The target is a thioredoxin-like protein from the fungal group Mucoromycotina. Its binding site spans several strands, one face of a helix and the surrounding loops, including a stretch near the N-terminus.

Target sequence: MSFRPPKTLPILSLFHSAKIPQSRAAFELLQHKQRRPDGGDAYRLDIIDEQEPPTKDQLRQIAEFLPAKGQESPWRRMVKPEAPFQDGSEVAKLLHDQPSLLQRPLVVDWSLGRAAIGQPNLDDIQSLISERLQQKD

The starting design is an 84-residue, three-helix minibinder: LSRRARRLYRKHRRLLKELKKLLEKYGRDKEKVAKMFRYVRRELEEDILEVRGVDEEALEFLIYFYSKWLDIKAEYEKKFGSLQ

All structures and effects here come from computational prediction, and real binding may differ. Each round makes one or more replacements in the parent sequence, meaning the best design so far.

In round 1, variant p.Asp71Val behaves as a compromised binder in the prediction. Asp71, on the binder's third helix, forms a salt bridge with target Arg44. Valine cannot pair with that charge, and the variant has no reliable placement on the target.

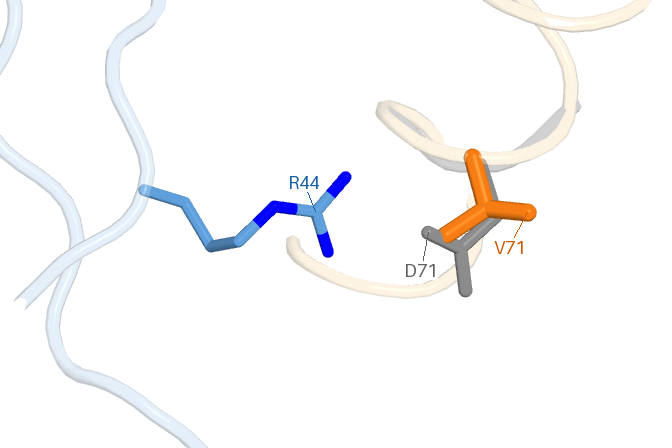
Replacement p.Asp71Val overlaid on the parent's pose, with the old side chain gray, the new one orange and target Arg44 blue. Here and below, any dashes link polar atoms that lie close in one sampled model; only those that persist from model to model count as bonds in the text.

Round 2 assesses p.Ile48Tyr, and the variant is predicted to bind about as strongly as the parent sequence. Ile48, on the binder's second helix, only grazes target Trp110. The tyrosine variant's pose is uncertain, so contacts cannot explain the tie, and isoleucine stays.

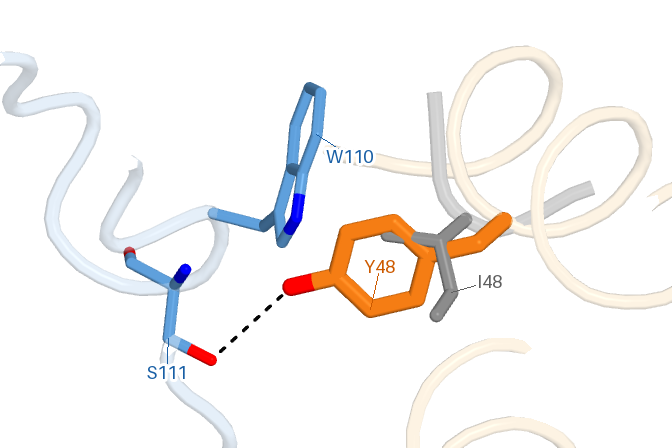
Replacement p.Ile48Tyr beside target Trp110 and Ser111.

One would expect p.Glu60Ala, in round 3, to bind more tightly than the parent sequence. Glu60 on the binder's third helix rests against target Pro5, which alanine hardly reaches. The benefit may come from taking a charge away from a nonpolar ring. Ala60 is carried forward.

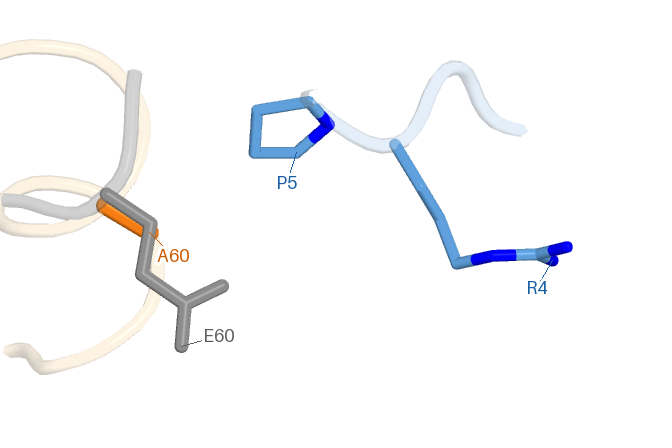
Replacement p.Glu60Ala near target Arg4 and Pro5.

With p.Tyr64Glu and p.Leu70Thr in place in round 4, the modelled binder falls far below the parent sequence. On the binder's third helix, Tyr64 covers target Pro5, Pro6 and Thr8, while Leu70 lies against target Ile11, Arg44 and Asp46. Smaller, more polar side chains probably sacrifice this packing, but no dependable pose emerges and neither replacement can be blamed alone.

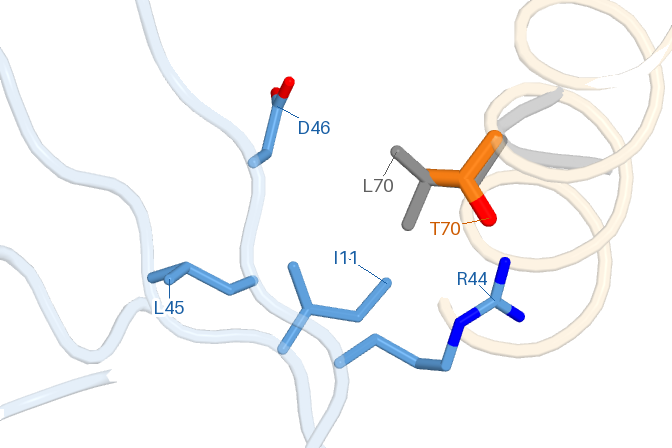
Replacement p.Leu70Thr overlaid on the parent's pose, with target Ile11, Arg44 and Asp46.

In round 5, p.Arg52Tyr leaves predicted binding about equally good. Arg52, in a binder loop, contacts target Phe65 and Gly113. Tyrosine keeps both, packs against target Leu112 and hydrogen-bonds to its backbone. The extra contacts bring no clear advantage, so arginine stays.

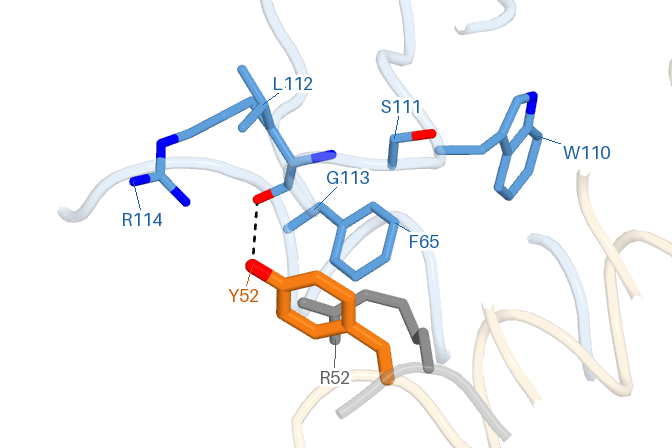
Replacement p.Arg52Tyr among target Phe65, Leu112 and Gly113.

Round 6's variant, p.Asp71Glu, is modelled as a severely compromised binder. Glutamate keeps the charge that pairs with target Arg44, yet the complex has no well-defined arrangement. Since valine also loses ground here, the position seems to need aspartate's short reach as well as its charge.

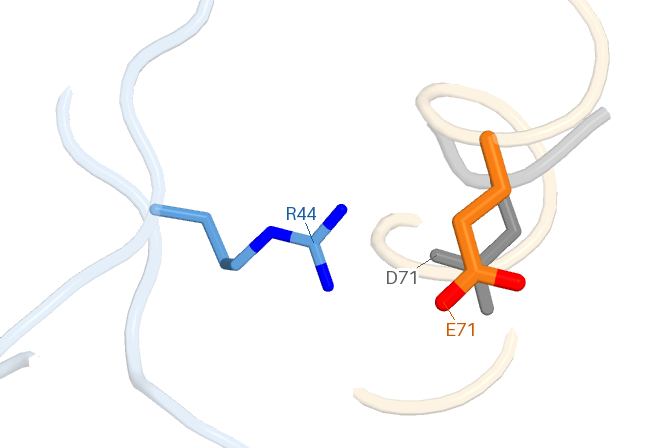
Replacement p.Asp71Glu with target Arg44.

Round 7 tests p.Ile63Asn with p.Ser67Arg, and predicted binding is far weaker than the parent's. On the binder's third helix, Ile63 brushes target Thr8, Leu9, Ile11 and Ser111, and Ser67 hydrogen-bonds to target Arg44. A new arginine could crowd and repel that target residue, though the pose is unresolved and the asparagine may also contribute.

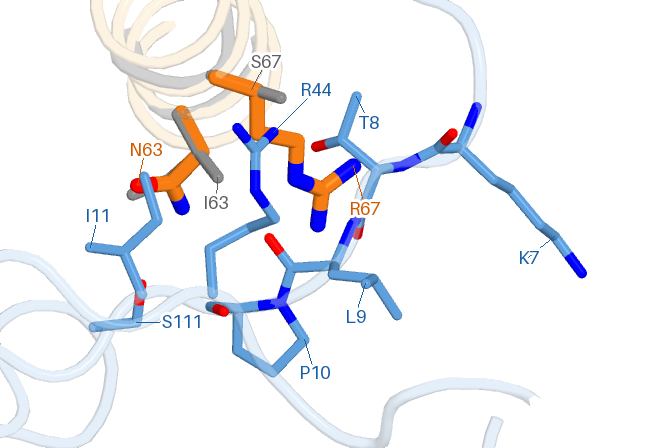
Replacements p.Ile63Asn and p.Ser67Arg overlaid on the parent's pose, near target Thr8, Ile11 and Arg44.

One would expect weaker binding from p.Phe61Glu in round 8. Phe61 on the binder's third helix packs against target Phe3 and Pro5, whereas glutamate merely skims target Arg4. Losing the ring contacts is a plausible cause, and binder Arg41 also loses its hold on target Asp46 and Ile48.

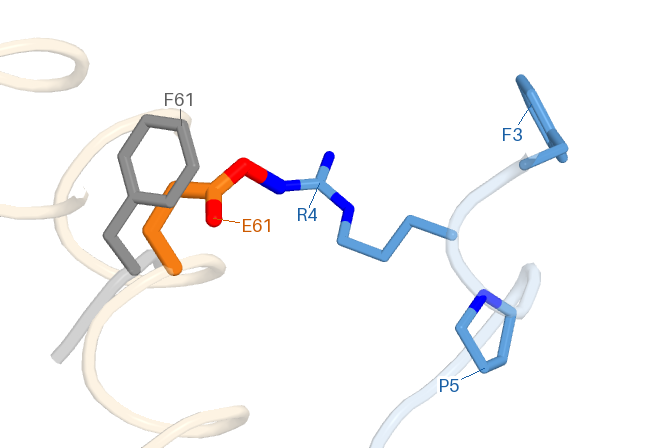
Replacement p.Phe61Glu beside target Phe3, Arg4 and Pro5.

With p.Lys73Phe in round 9, the binder is predicted to underperform the parent sequence. Lys73 on the binder's third helix lightly touches target Asp46 and Ile47. Its positive charge may complement the aspartate, but without a trustworthy pose for the variant this remains a guess.

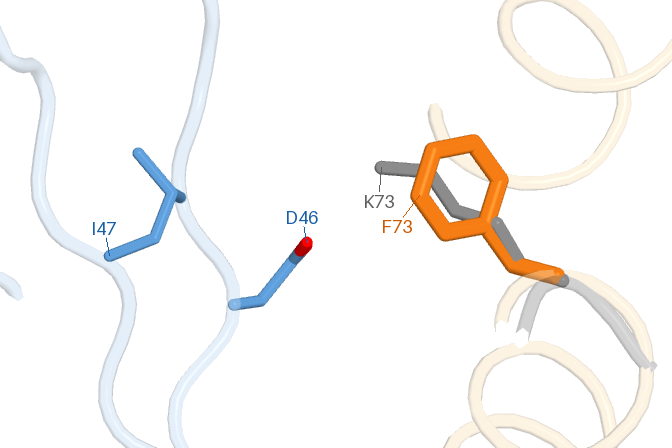
Replacement p.Lys73Phe overlaid on the parent's pose, with target Asp46 and Ile47.

In round 10, p.Arg52Pro and p.Trp69Tyr leave a weaker predicted binder. The binder's loop residue Arg52 meets target Phe65 and Gly113, while its third-helix Trp69 just reaches target Asp46. Proline might distort the loop, but the variant's placement is unclear and the two effects cannot be separated.

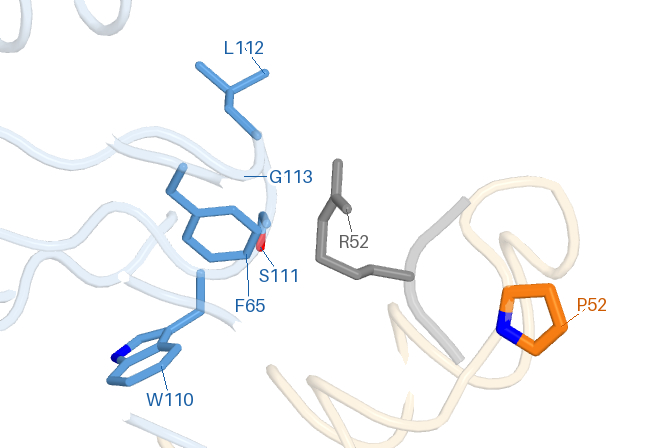
Replacement p.Arg52Pro overlaid on the parent's pose, near target Phe65 and Gly113.

Variant p.Glu46Gln behaves as an improved binder in round 11's prediction. Glu46 on the binder's second helix hydrogen-bonds to target Thr55 but sits near the negative charge of target Asp57. Neutral glutamine makes no lasting contact, so relief from repulsion probably outweighs the lost bond. Elsewhere, binder Arg52 and Leu59 gain contacts with target Ser111. Gln46 joins the parent sequence.

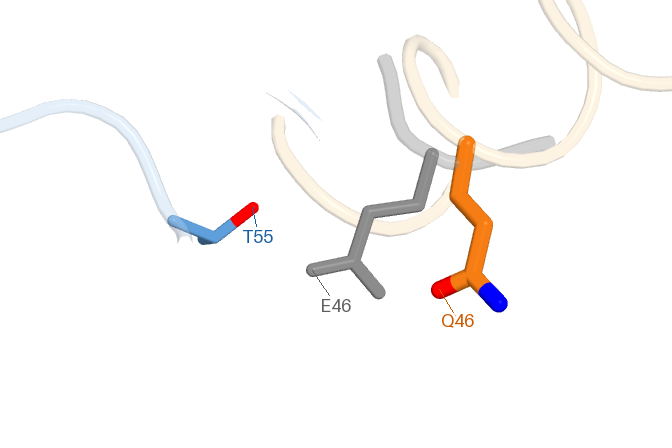
Replacement p.Glu46Gln beside target Thr55.

Round 12 assesses p.Phe61Trp with p.Tyr66His, and the variant is computed to bind more strongly than the parent sequence. Both sit on the binder's third helix. In this parent, phenylalanine contacts target Arg4 and Pro5, and the larger tryptophan also reaches target Phe3. Histidine keeps tyrosine's packing against target Ile11 and hydrogen bond to target Asp46, but drops the bond to target Ser13. Both are carried forward, with the credit belonging to the pair.

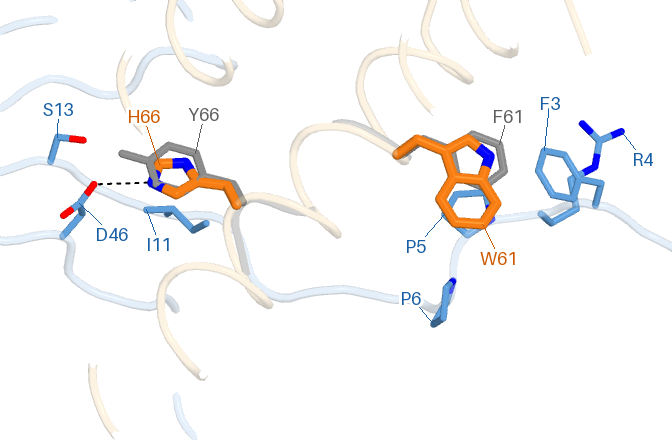
Replacements p.Phe61Trp and p.Tyr66His with target Phe3, Pro5, Ile11 and Asp46.

One would expect p.Trp61Leu, in round 13, to bind far more weakly than the new parent sequence. Binder Trp61 spans target Phe3, Arg4 and Pro5, while leucine retains only Phe3. Hydrophobicity alone appears to be a poor substitute for a broad ring against this loop.

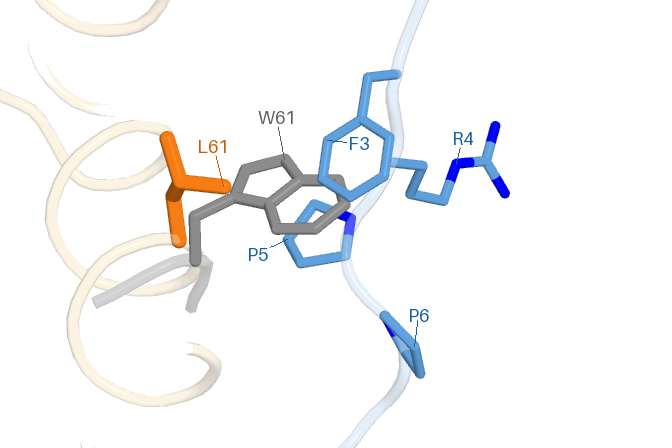
Replacement p.Trp61Leu beside target Phe3 through Pro6.

With p.Glu45Ile in round 14, the modelled binder outperforms the parent sequence by a wide margin. Glu45 on the binder's second helix hydrogen-bonds to target Gln58 and touches target Trp110, but lies close to the like charge of target Asp46. Isoleucine packs against the same glutamine and tryptophan, and binder Arg41 gains a salt bridge to that aspartate. Trading repulsion for nonpolar packing likely explains the gain, and Ile45 is kept.

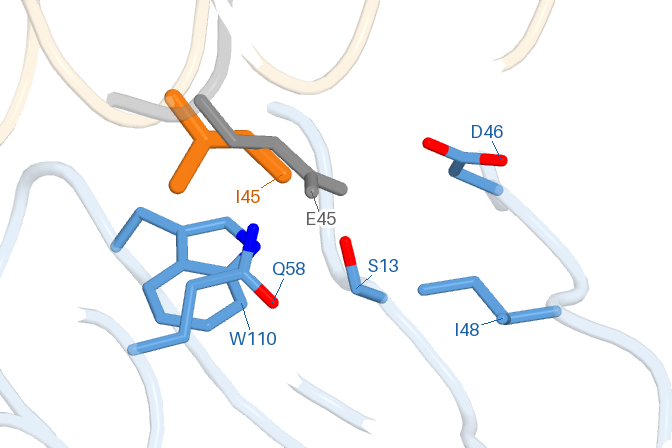
Replacement p.Glu45Ile among target Asp46, Gln58 and Trp110.

In round 15, p.Trp61Glu and p.His66Tyr leave a roughly equivalent predicted binder. Binder Trp61 covers target Phe3 through Pro6, whereas glutamate scarcely meets Pro5. Tyrosine restores the hydrogen bond to target Ser13 and packing against target Asp46. That may offset the lost ring, or binder Ile45 may make the interface more forgiving; the contacts do not settle it. The parent sequence is unchanged.

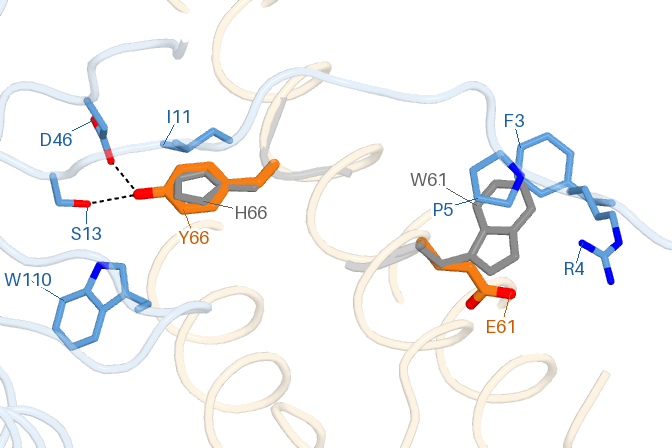
Replacements p.Trp61Glu and p.His66Tyr with target Phe3, Pro5, Ser13 and Asp46.

Round 16's variant, p.Ile45Ser, behaves as a badly compromised binder in the prediction. Where isoleucine packs against target Gln58 and Trp110, serine only brushes Gln58, and binder Arg42 loses its salt bridge to target Glu52. Serine is uncharged too, which suggests that isoleucine's nonpolar bulk matters beyond the removal of a charge.

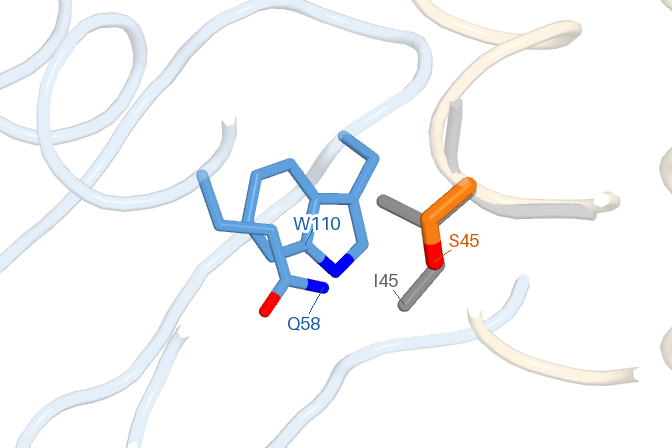
Replacement p.Ile45Ser near target Gln58 and Trp110.

The best design is the one from round 14, which is predicted to bind far better than the start and has a confidently modelled interface. It carries p.Glu45Ile, p.Glu46Gln, p.Glu60Ala, p.Phe61Trp and p.Tyr66His.

Final sequence: LSRRARRLYRKHRRLLKELKKLLEKYGRDKEKVAKMFRYVRRELIQDILEVRGVDEEALAWLIYFHSKWLDIKAEYEKKFGSLQ

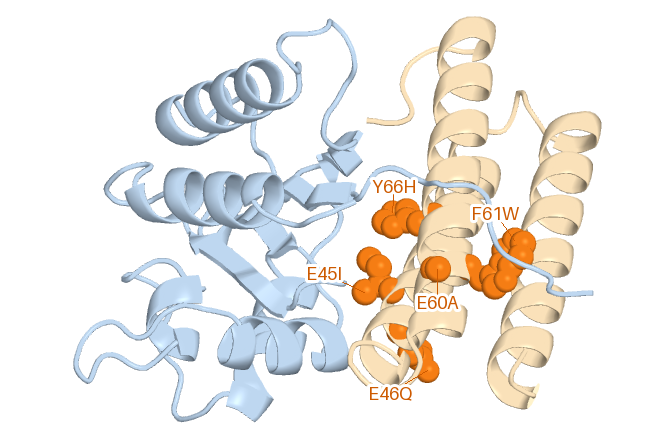
The final complex, with the target pale blue, the binder pale orange and side chains that differ from the start as orange spheres.

What does this target want from a binder? On the binder's second helix, the predictions favor a substantial nonpolar side chain at position 45, against target Gln58 and Trp110, and a neutral one at 46, near target Asp57. Binder Arg41 and Arg42 complement the target's acidic Asp46 and Glu52, although neither arginine is varied here.

On the third helix, they favor a small, uncharged residue at 60 and a broad aromatic ring at 61 against the target's N-terminal loop, though one paired variant loses that ring at no clear cost. Histidine or tyrosine at 66 can hydrogen-bond to target Asp46. Around target Arg44, they favor keeping binder Asp71. Paired replacements also give tentative support to keeping binder Ile63, Tyr64, Ser67 and Leu70.

The choices to avoid, by these predictions, are acids beside the target's acids, small polar residues at packing positions, and even a conservative lengthening of binder Asp71. Extra contacts alone do not ensure better predicted binding, and giving up a hydrogen bond can be worthwhile when an unfavorable charge goes with it.